# Tuning an antibody against a Vairimorpha necatrix homeobox protein

The surface this antibody Fv covered was largely helical, with exposed aromatic side chains bordered by glutamates and lysines. It belongs to a homeobox domain-containing protein from Vairimorpha necatrix. All structures here were modelled, and every verdict on binding is a computed prediction, not a measurement.

Target sequence: MNNFLDDNTLAEALFGLIKLKKENKRYKPRSYTQVKEYVLFHTYERVQWPSLNLVEDLSVLLDLNINSIKWWFQKKRRNMTPEERKNKNCDDVDRKYLLYLYKWANVLNSEKK

Starting antibody: VH: QVQLLESGAELARPGASVKLSCKASGYTFTYYSMQWVRQRPGQGLEWIGAIELYNGTIRYSQKFKGKATLTADTSSSTASMQLSSLASEDSAVYYCARTTPTNDYWGQGTSVTVSS VL: DIQMTQSPSSLSASLGGKVTITCKANQDIFELLAWYQHKPGKGPRLLIYYADSLQSGISSRFSGSGSGRDYSFSISNLEPEDAATYYCLQRRSPSNTFGGGTKLEIK

HC and LC mark the antibody's heavy and light chains, each numbered sequentially; residues without a chain label belong to the target. Each variant was built on the best design so far, called the parent sequence, and its substitutions were carried forward only if it improved on that parent.

## 1. HC Tyr32 and HC Thr100

Arginine went in place of both HC Tyr32 and HC Thr100. The tyrosine had rested against Phe41, His42 and Glu45 and hydrogen-bonded to Glu45, which the threonine only grazed.

The variant was predicted to bind worse and could not be placed reliably on the target. Two long, positive side chains may have crowded this patch, though neither could be blamed individually.

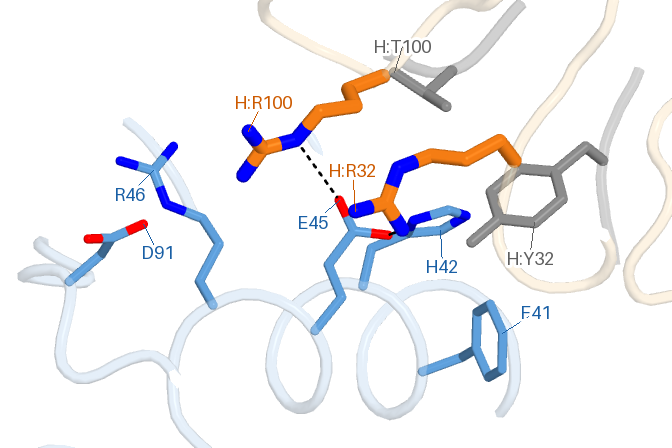
Arginine in place of HC Tyr32 and HC Thr100 near Phe41, His42 and Glu45, with old side chains gray, new ones orange and target residues blue. The close-ups each come from a single predicted structure, whose polar contacts are dashed; the text follows the consensus of the predictions, so the two can differ.

## 2. LC Leu32 and LC Tyr50

This variant had alanine in place of LC Leu32 and lysine in place of LC Tyr50. Both original residues contacted Tyr100 and Lys103; the tyrosine also touched Lys96 and hydrogen-bonded to Lys103.

The pair was expected to hurt. No dependable structure emerged, but it plausibly removed nonpolar cover from Tyr100 while bringing positive charge near two target lysines.

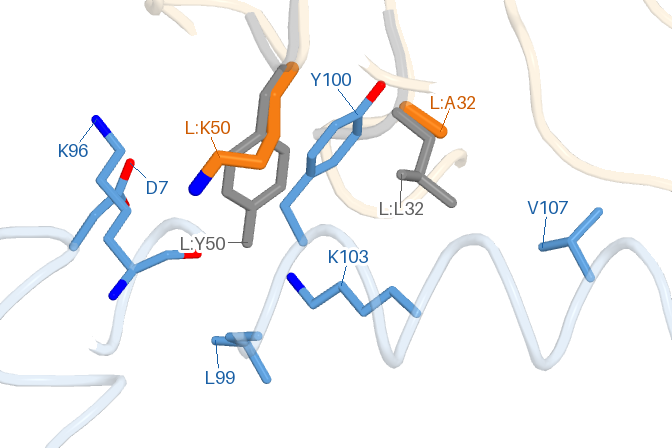
Alanine in place of LC Leu32 and lysine in place of LC Tyr50, overlaid on the parent's pose near Lys96, Tyr100 and Lys103.

## 3. HC Asn55 and HC Thr57

In CDR-H2, phenylalanine went in place of HC Asn55 and isoleucine in place of HC Thr57. The asparagine had only brushed Gln34 and Asn109, and the threonine Leu108.

These substitutions were predicted to boost binding and entered the parent sequence. HC Phe55 lay against Gln34, Tyr38, Leu108 and Asn109, HC Ile57 reached Glu111 and Lys112, and HC Tyr54 gained contact with Tyr38. The larger nonpolar side chains probably filled space that the small polar ones had left open.

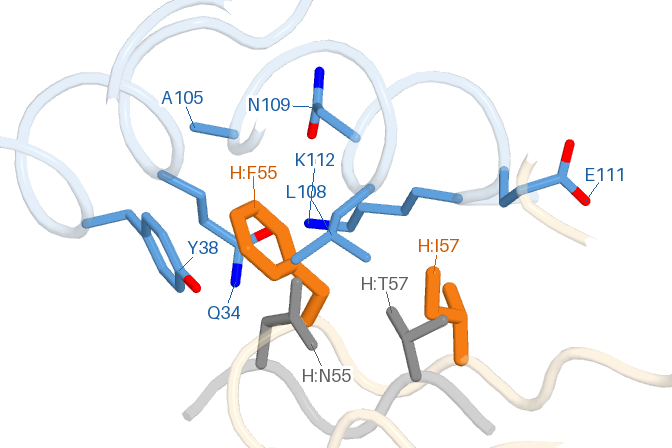
Phenylalanine in place of HC Asn55 and isoleucine in place of HC Thr57, with Gln34, Tyr38, Leu108, Glu111 and Lys112.

## 4. HC Phe55 and LC Arg92

Aspartate went in place of HC Phe55, the ring against Tyr38 and Leu108, and lysine in place of LC Arg92, which scarcely reached Val107.

The result was predicted to bind more weakly. HC Asp55 kept only a glancing contact with Gln34, while the lysine stayed as peripheral as the arginine. Losing the ring's packing was the likelier cause.

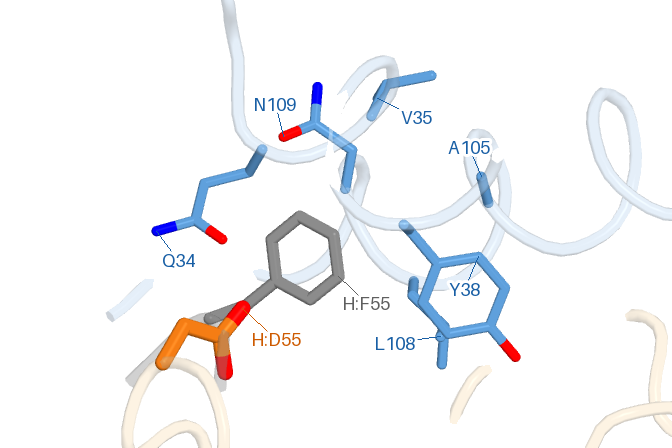
Aspartate in place of HC Phe55, near Gln34, Tyr38, Leu108 and Asn109.

## 5. HC Tyr32 and LC Arg91

This variant combined arginine in place of HC Tyr32, a hydrogen-bond partner of Glu45, with isoleucine in place of LC Arg91, which leaned on Trp104.

The combination was predicted to be tolerated, without a gain. HC Arg32 formed a salt bridge with Glu45, and LC Ile91 touched Tyr100 and Trp104, perhaps offsetting the tyrosine's lost packing. This made HC Arg100 the stronger suspect in variant 1, although the backgrounds differed.

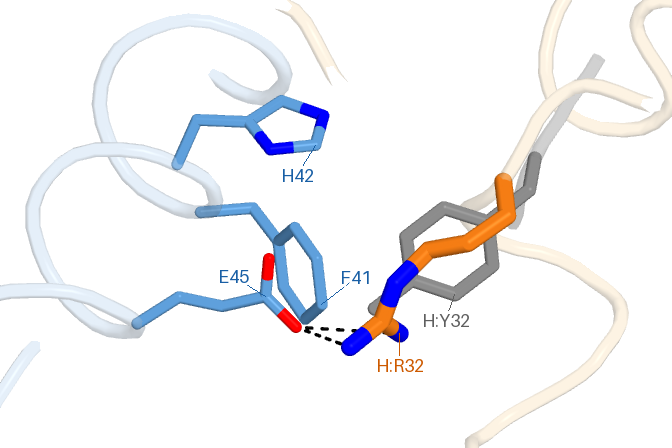
Arginine in place of HC Tyr32, beside Phe41, His42 and Glu45.

## 6. HC Phe55 and LC Pro94

Tyrosine went in place of HC Phe55, which contacted Gln34, Tyr38, Leu108 and Asn109, and leucine in place of LC Pro94, which sat against Glu111.

The pair was predicted to diminish binding. Yet the tyrosine kept those neighbours and hydrogen-bonded to the Ala105 backbone, while the leucine touched Leu108 and Glu111. The new contacts did not explain the result. Packing lost elsewhere, between HC Tyr32 and Glu45 and between HC Pro101 and His42, was also lost in some tolerated designs.

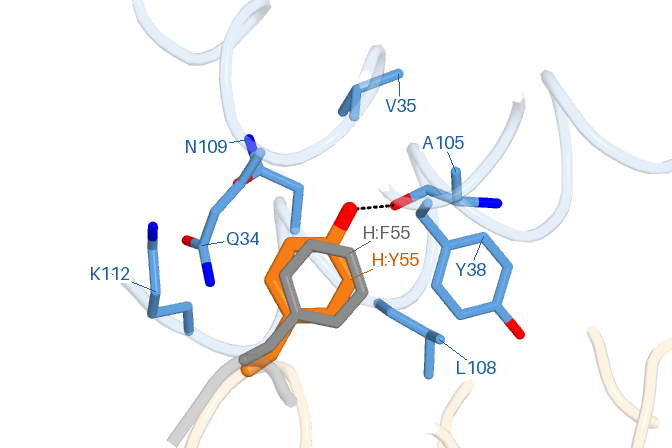
Tyrosine in place of HC Phe55, among Gln34, Tyr38, Ala105 and Leu108.

## 7. LC Phe30 and LC Tyr50

Here tyrosine stood in place of LC Phe30, which skimmed Lys103, and methionine in place of LC Tyr50, which engaged Lys96, Tyr100 and Lys103.

Predicted binding was about unchanged. LC Tyr30 remained marginal, and LC Met50 held on to Tyr100 alone. Covering that ring may have mattered more than the lost hydrogen bond to Lys103.

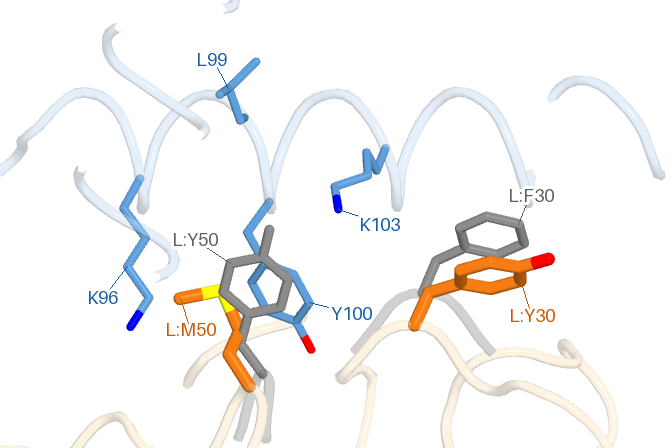
Tyrosine in place of LC Phe30 and methionine in place of LC Tyr50, with Lys96, Tyr100 and Lys103.

## 8. HC Tyr31 and HC Tyr32

Histidine went in place of HC Tyr31 and asparagine in place of HC Tyr32. Both tyrosines had touched Phe41, and the second also His42 and Glu45.

The substitutions were expected neither to help nor to hurt. HC His31 stayed on Phe41, its backbone hydrogen-bonding to His42, while HC Asn32 nearly lost touch with the target. HC Thr28 picked up contact with Phe41, possibly compensating.

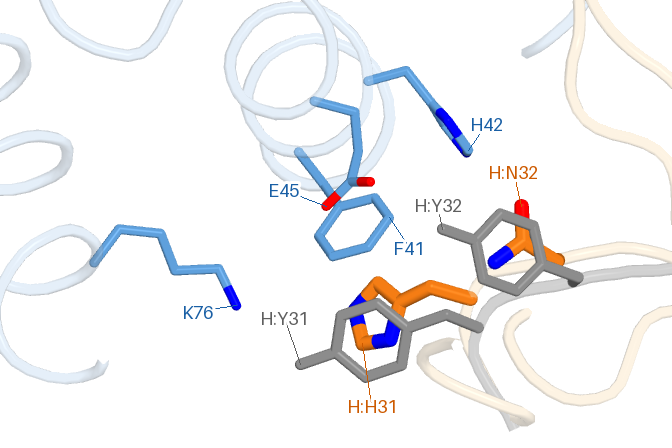
Histidine in place of HC Tyr31 and asparagine in place of HC Tyr32, near Phe41, His42 and Glu45.

## 9. HC Phe55 and HC Pro101

Asparagine returned in place of HC Phe55, beside Tyr38 and Leu108, and lysine went in place of HC Pro101. The proline had nestled among Tyr38, His42, Tyr100, Leu101 and Trp104, with a backbone hydrogen bond to Tyr100.

This variant was predicted to bind far worse, and its placement was uncertain. The reversion presumably gave up useful packing, and a long, charged lysine would suit the proline's largely aromatic pocket poorly.

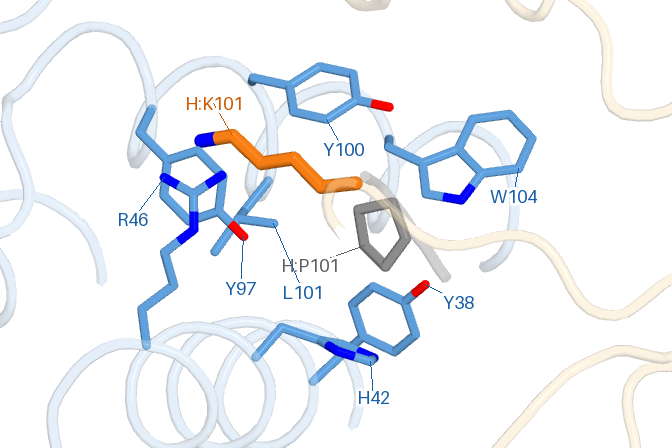
Lysine in place of HC Pro101, overlaid on the parent's pose among Tyr38, His42, Tyr100, Leu101 and Trp104.

## 10. HC Thr102 and LC Arg91

Glutamate went in place of HC Thr102, which contacted Tyr97 and Tyr100, and tryptophan in place of LC Arg91, next to Trp104.

The predicted effect was neutral. HC Glu102 hydrogen-bonded to Tyr97 but left Tyr100, and LC Trp91 kept the Trp104 contact. HC Pro101 lost its backbone hydrogen bond, so gains and losses may have cancelled.

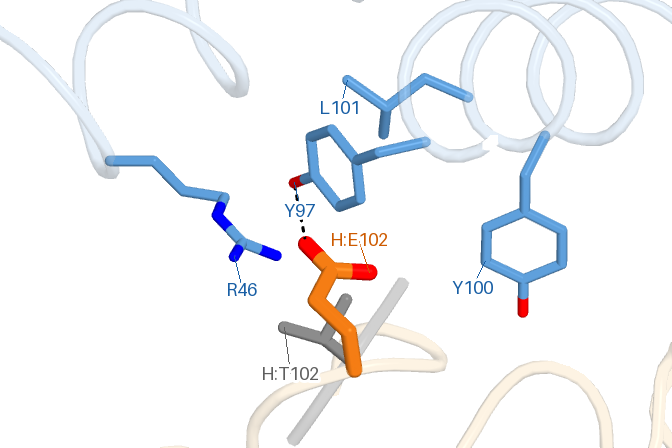
Glutamate in place of HC Thr102, with Arg46, Tyr97 and Tyr100.

## 11. HC Glu52 and LC Arg92

This variant carried arginine in place of HC Glu52, which rested on Leu108, and leucine in place of LC Arg92, at the fringe near Val107.

It was predicted to be severely damaging, with no trustworthy bound structure to inspect. Since LC Arg92 made so little contact, the added bulk and reversed charge at HC position 52 seemed the more plausible cause.

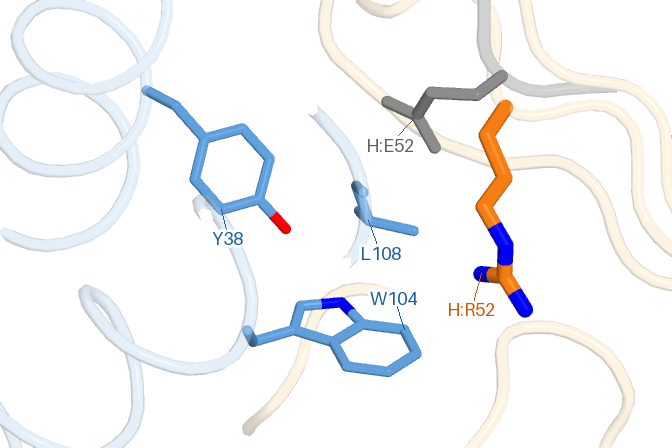
Arginine in place of HC Glu52, near Tyr38, Trp104 and Leu108.

## 12. HC Tyr31 and LC Pro94

Asparagine went in place of HC Tyr31, which lay on Phe41, and aspartate in place of LC Pro94, which lay on Glu111.

The design was predicted to bind much more weakly, and its contacts could not be modelled with confidence. The aspartate may have repelled Glu111 while the smaller asparagine uncovered Phe41.

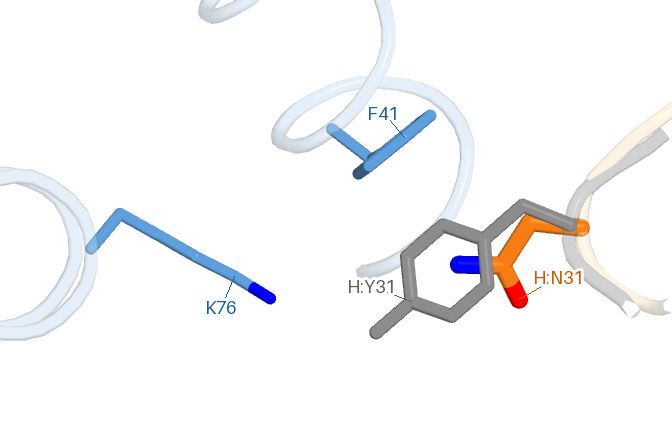
Asparagine in place of HC Tyr31, with Phe41 and Lys76.

## 13. HC Thr100 and LC Phe30

Glycine went in place of HC Thr100 and aspartate in place of LC Phe30. The old residues had made only faint contact, with His42 and Lys103 respectively.

The pair was predicted to be advantageous and joined the parent sequence. LC Asp30 formed a salt bridge with Lys103, whereas the glycine made no lasting contact. Charge pairing may have helped, as may extra freedom in CDR-H3; the two effects were not separated.

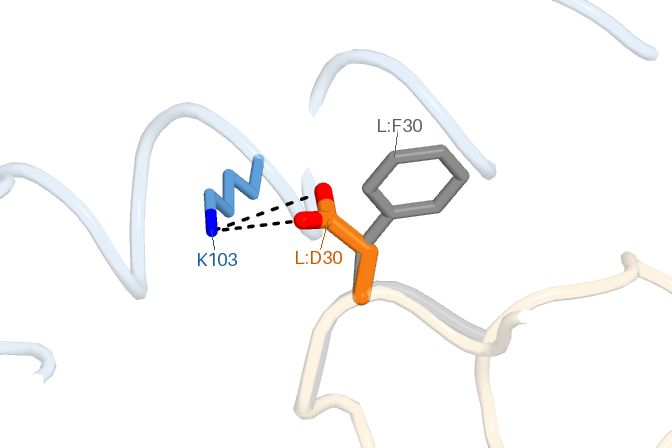
Aspartate in place of LC Phe30, beside Lys103.

## 14. HC Tyr54 and LC Leu32

Phenylalanine went in place of both HC Tyr54 and LC Leu32. The tyrosine had hydrogen-bonded to Gln34 and pressed against it and Tyr38; the leucine had touched Tyr100 and Lys103.

The variant was predicted to bind more tightly and became the parent sequence. HC Phe54 kept its backbone hydrogen bond to Gln34 and added contact with Glu37, while LC Phe32 extended to Trp104 and Val107. Broader nonpolar packing apparently outweighed the loss of the hydroxyl's hydrogen bond and of the salt bridges from LC Asp30 and LC Glu31 to Lys103.

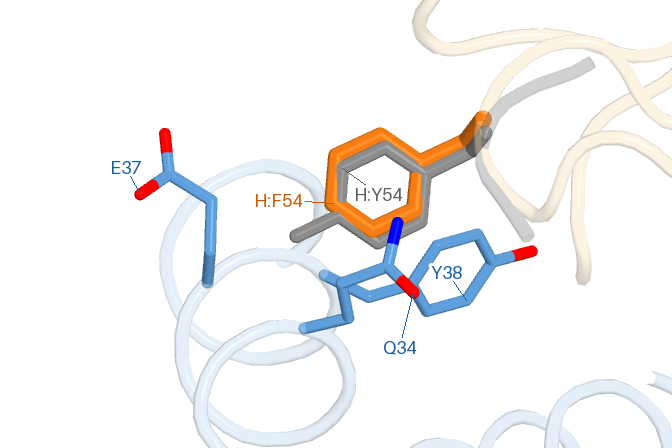
Phenylalanine in place of HC Tyr54, with Gln34, Glu37 and Tyr38.

## 15. HC Tyr31 and LC Asp52

Isoleucine went in place of HC Tyr31, which now engaged Glu37, Phe41 and His42. Tyrosine went in place of LC Asp52, which paired with Lys96 but sat near the like-charged Asp7.

Binding was predicted to stay much the same, so neither was kept. HC Ile31 contacted Phe41, His42 and Glu45, and LC Tyr52 lay against Asp7. New packing and reduced repulsion perhaps balanced the lost Glu37 hydrogen bond and Lys96 salt bridge.

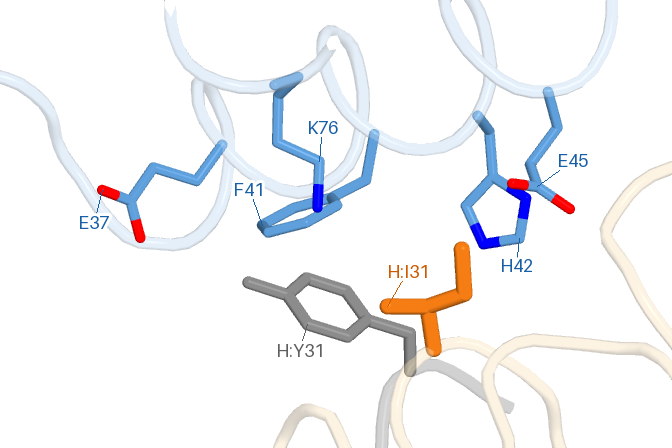
Isoleucine in place of HC Tyr31, near Glu37, Phe41, His42 and Glu45.

## What the target wants from a binder

Variant 14 was the best design, predicted to bind far better than the start, with moderate confidence in its modelled interface. It had acquired HC Phe54, HC Phe55, HC Ile57, HC Gly100, LC Asp30 and LC Phe32.

Final sequence: VH: QVQLLESGAELARPGASVKLSCKASGYTFTYYSMQWVRQRPGQGLEWIGAIELFFGIIRYSQKFKGKATLTADTSSSTASMQLSSLASEDSAVYYCARTGPTNDYWGQGTSVTVSS VL: DIQMTQSPSSLSASLGGKVTITCKANQDIDEFLAWYQHKPGKGPRLLIYYADSLQSGISSRFSGSGSGRDYSFSISNLEPEDAATYYCLQRRSPSNTFGGGTKLEIK

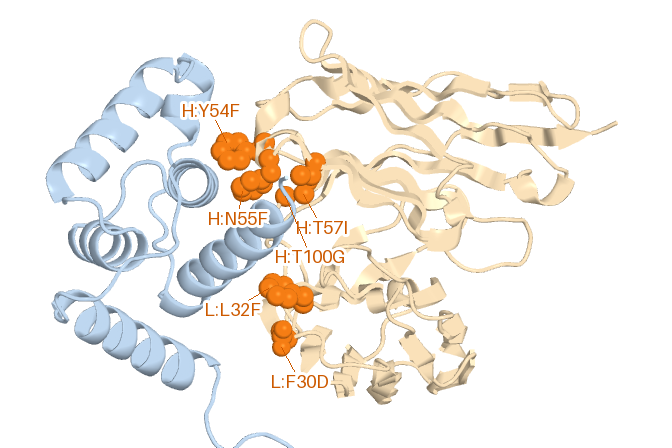
The final complex, with the target pale blue, the antibody pale orange and side chains differing from the start as orange spheres.

Substitutions always came in pairs, so preferences at single positions remain inferences. The predictions favored broad nonpolar coverage: phenylalanines at HC 54 and HC 55 over Gln34 and Tyr38, isoleucine at HC 57 beside Leu108, and phenylalanine at LC 32 across Tyr100 and Trp104. They also favored keeping HC Pro101 in its aromatic pocket, along with HC Glu52 and LC Pro94. A small residue suited HC 100, and a sizeable uncharged one suited LC 50. Aspartate at LC 30 accompanied a gain, although its salt bridge did not persist, while HC 31, HC 32 and LC 91 accepted varied side chains.

The predictions disfavored designs with long positive side chains at HC 52, HC 100, HC 101 or LC 50, an acid facing Glu111, or small residues at HC 55 or LC 32. Extra hydrogen bonds alone did not ensure better predicted binding.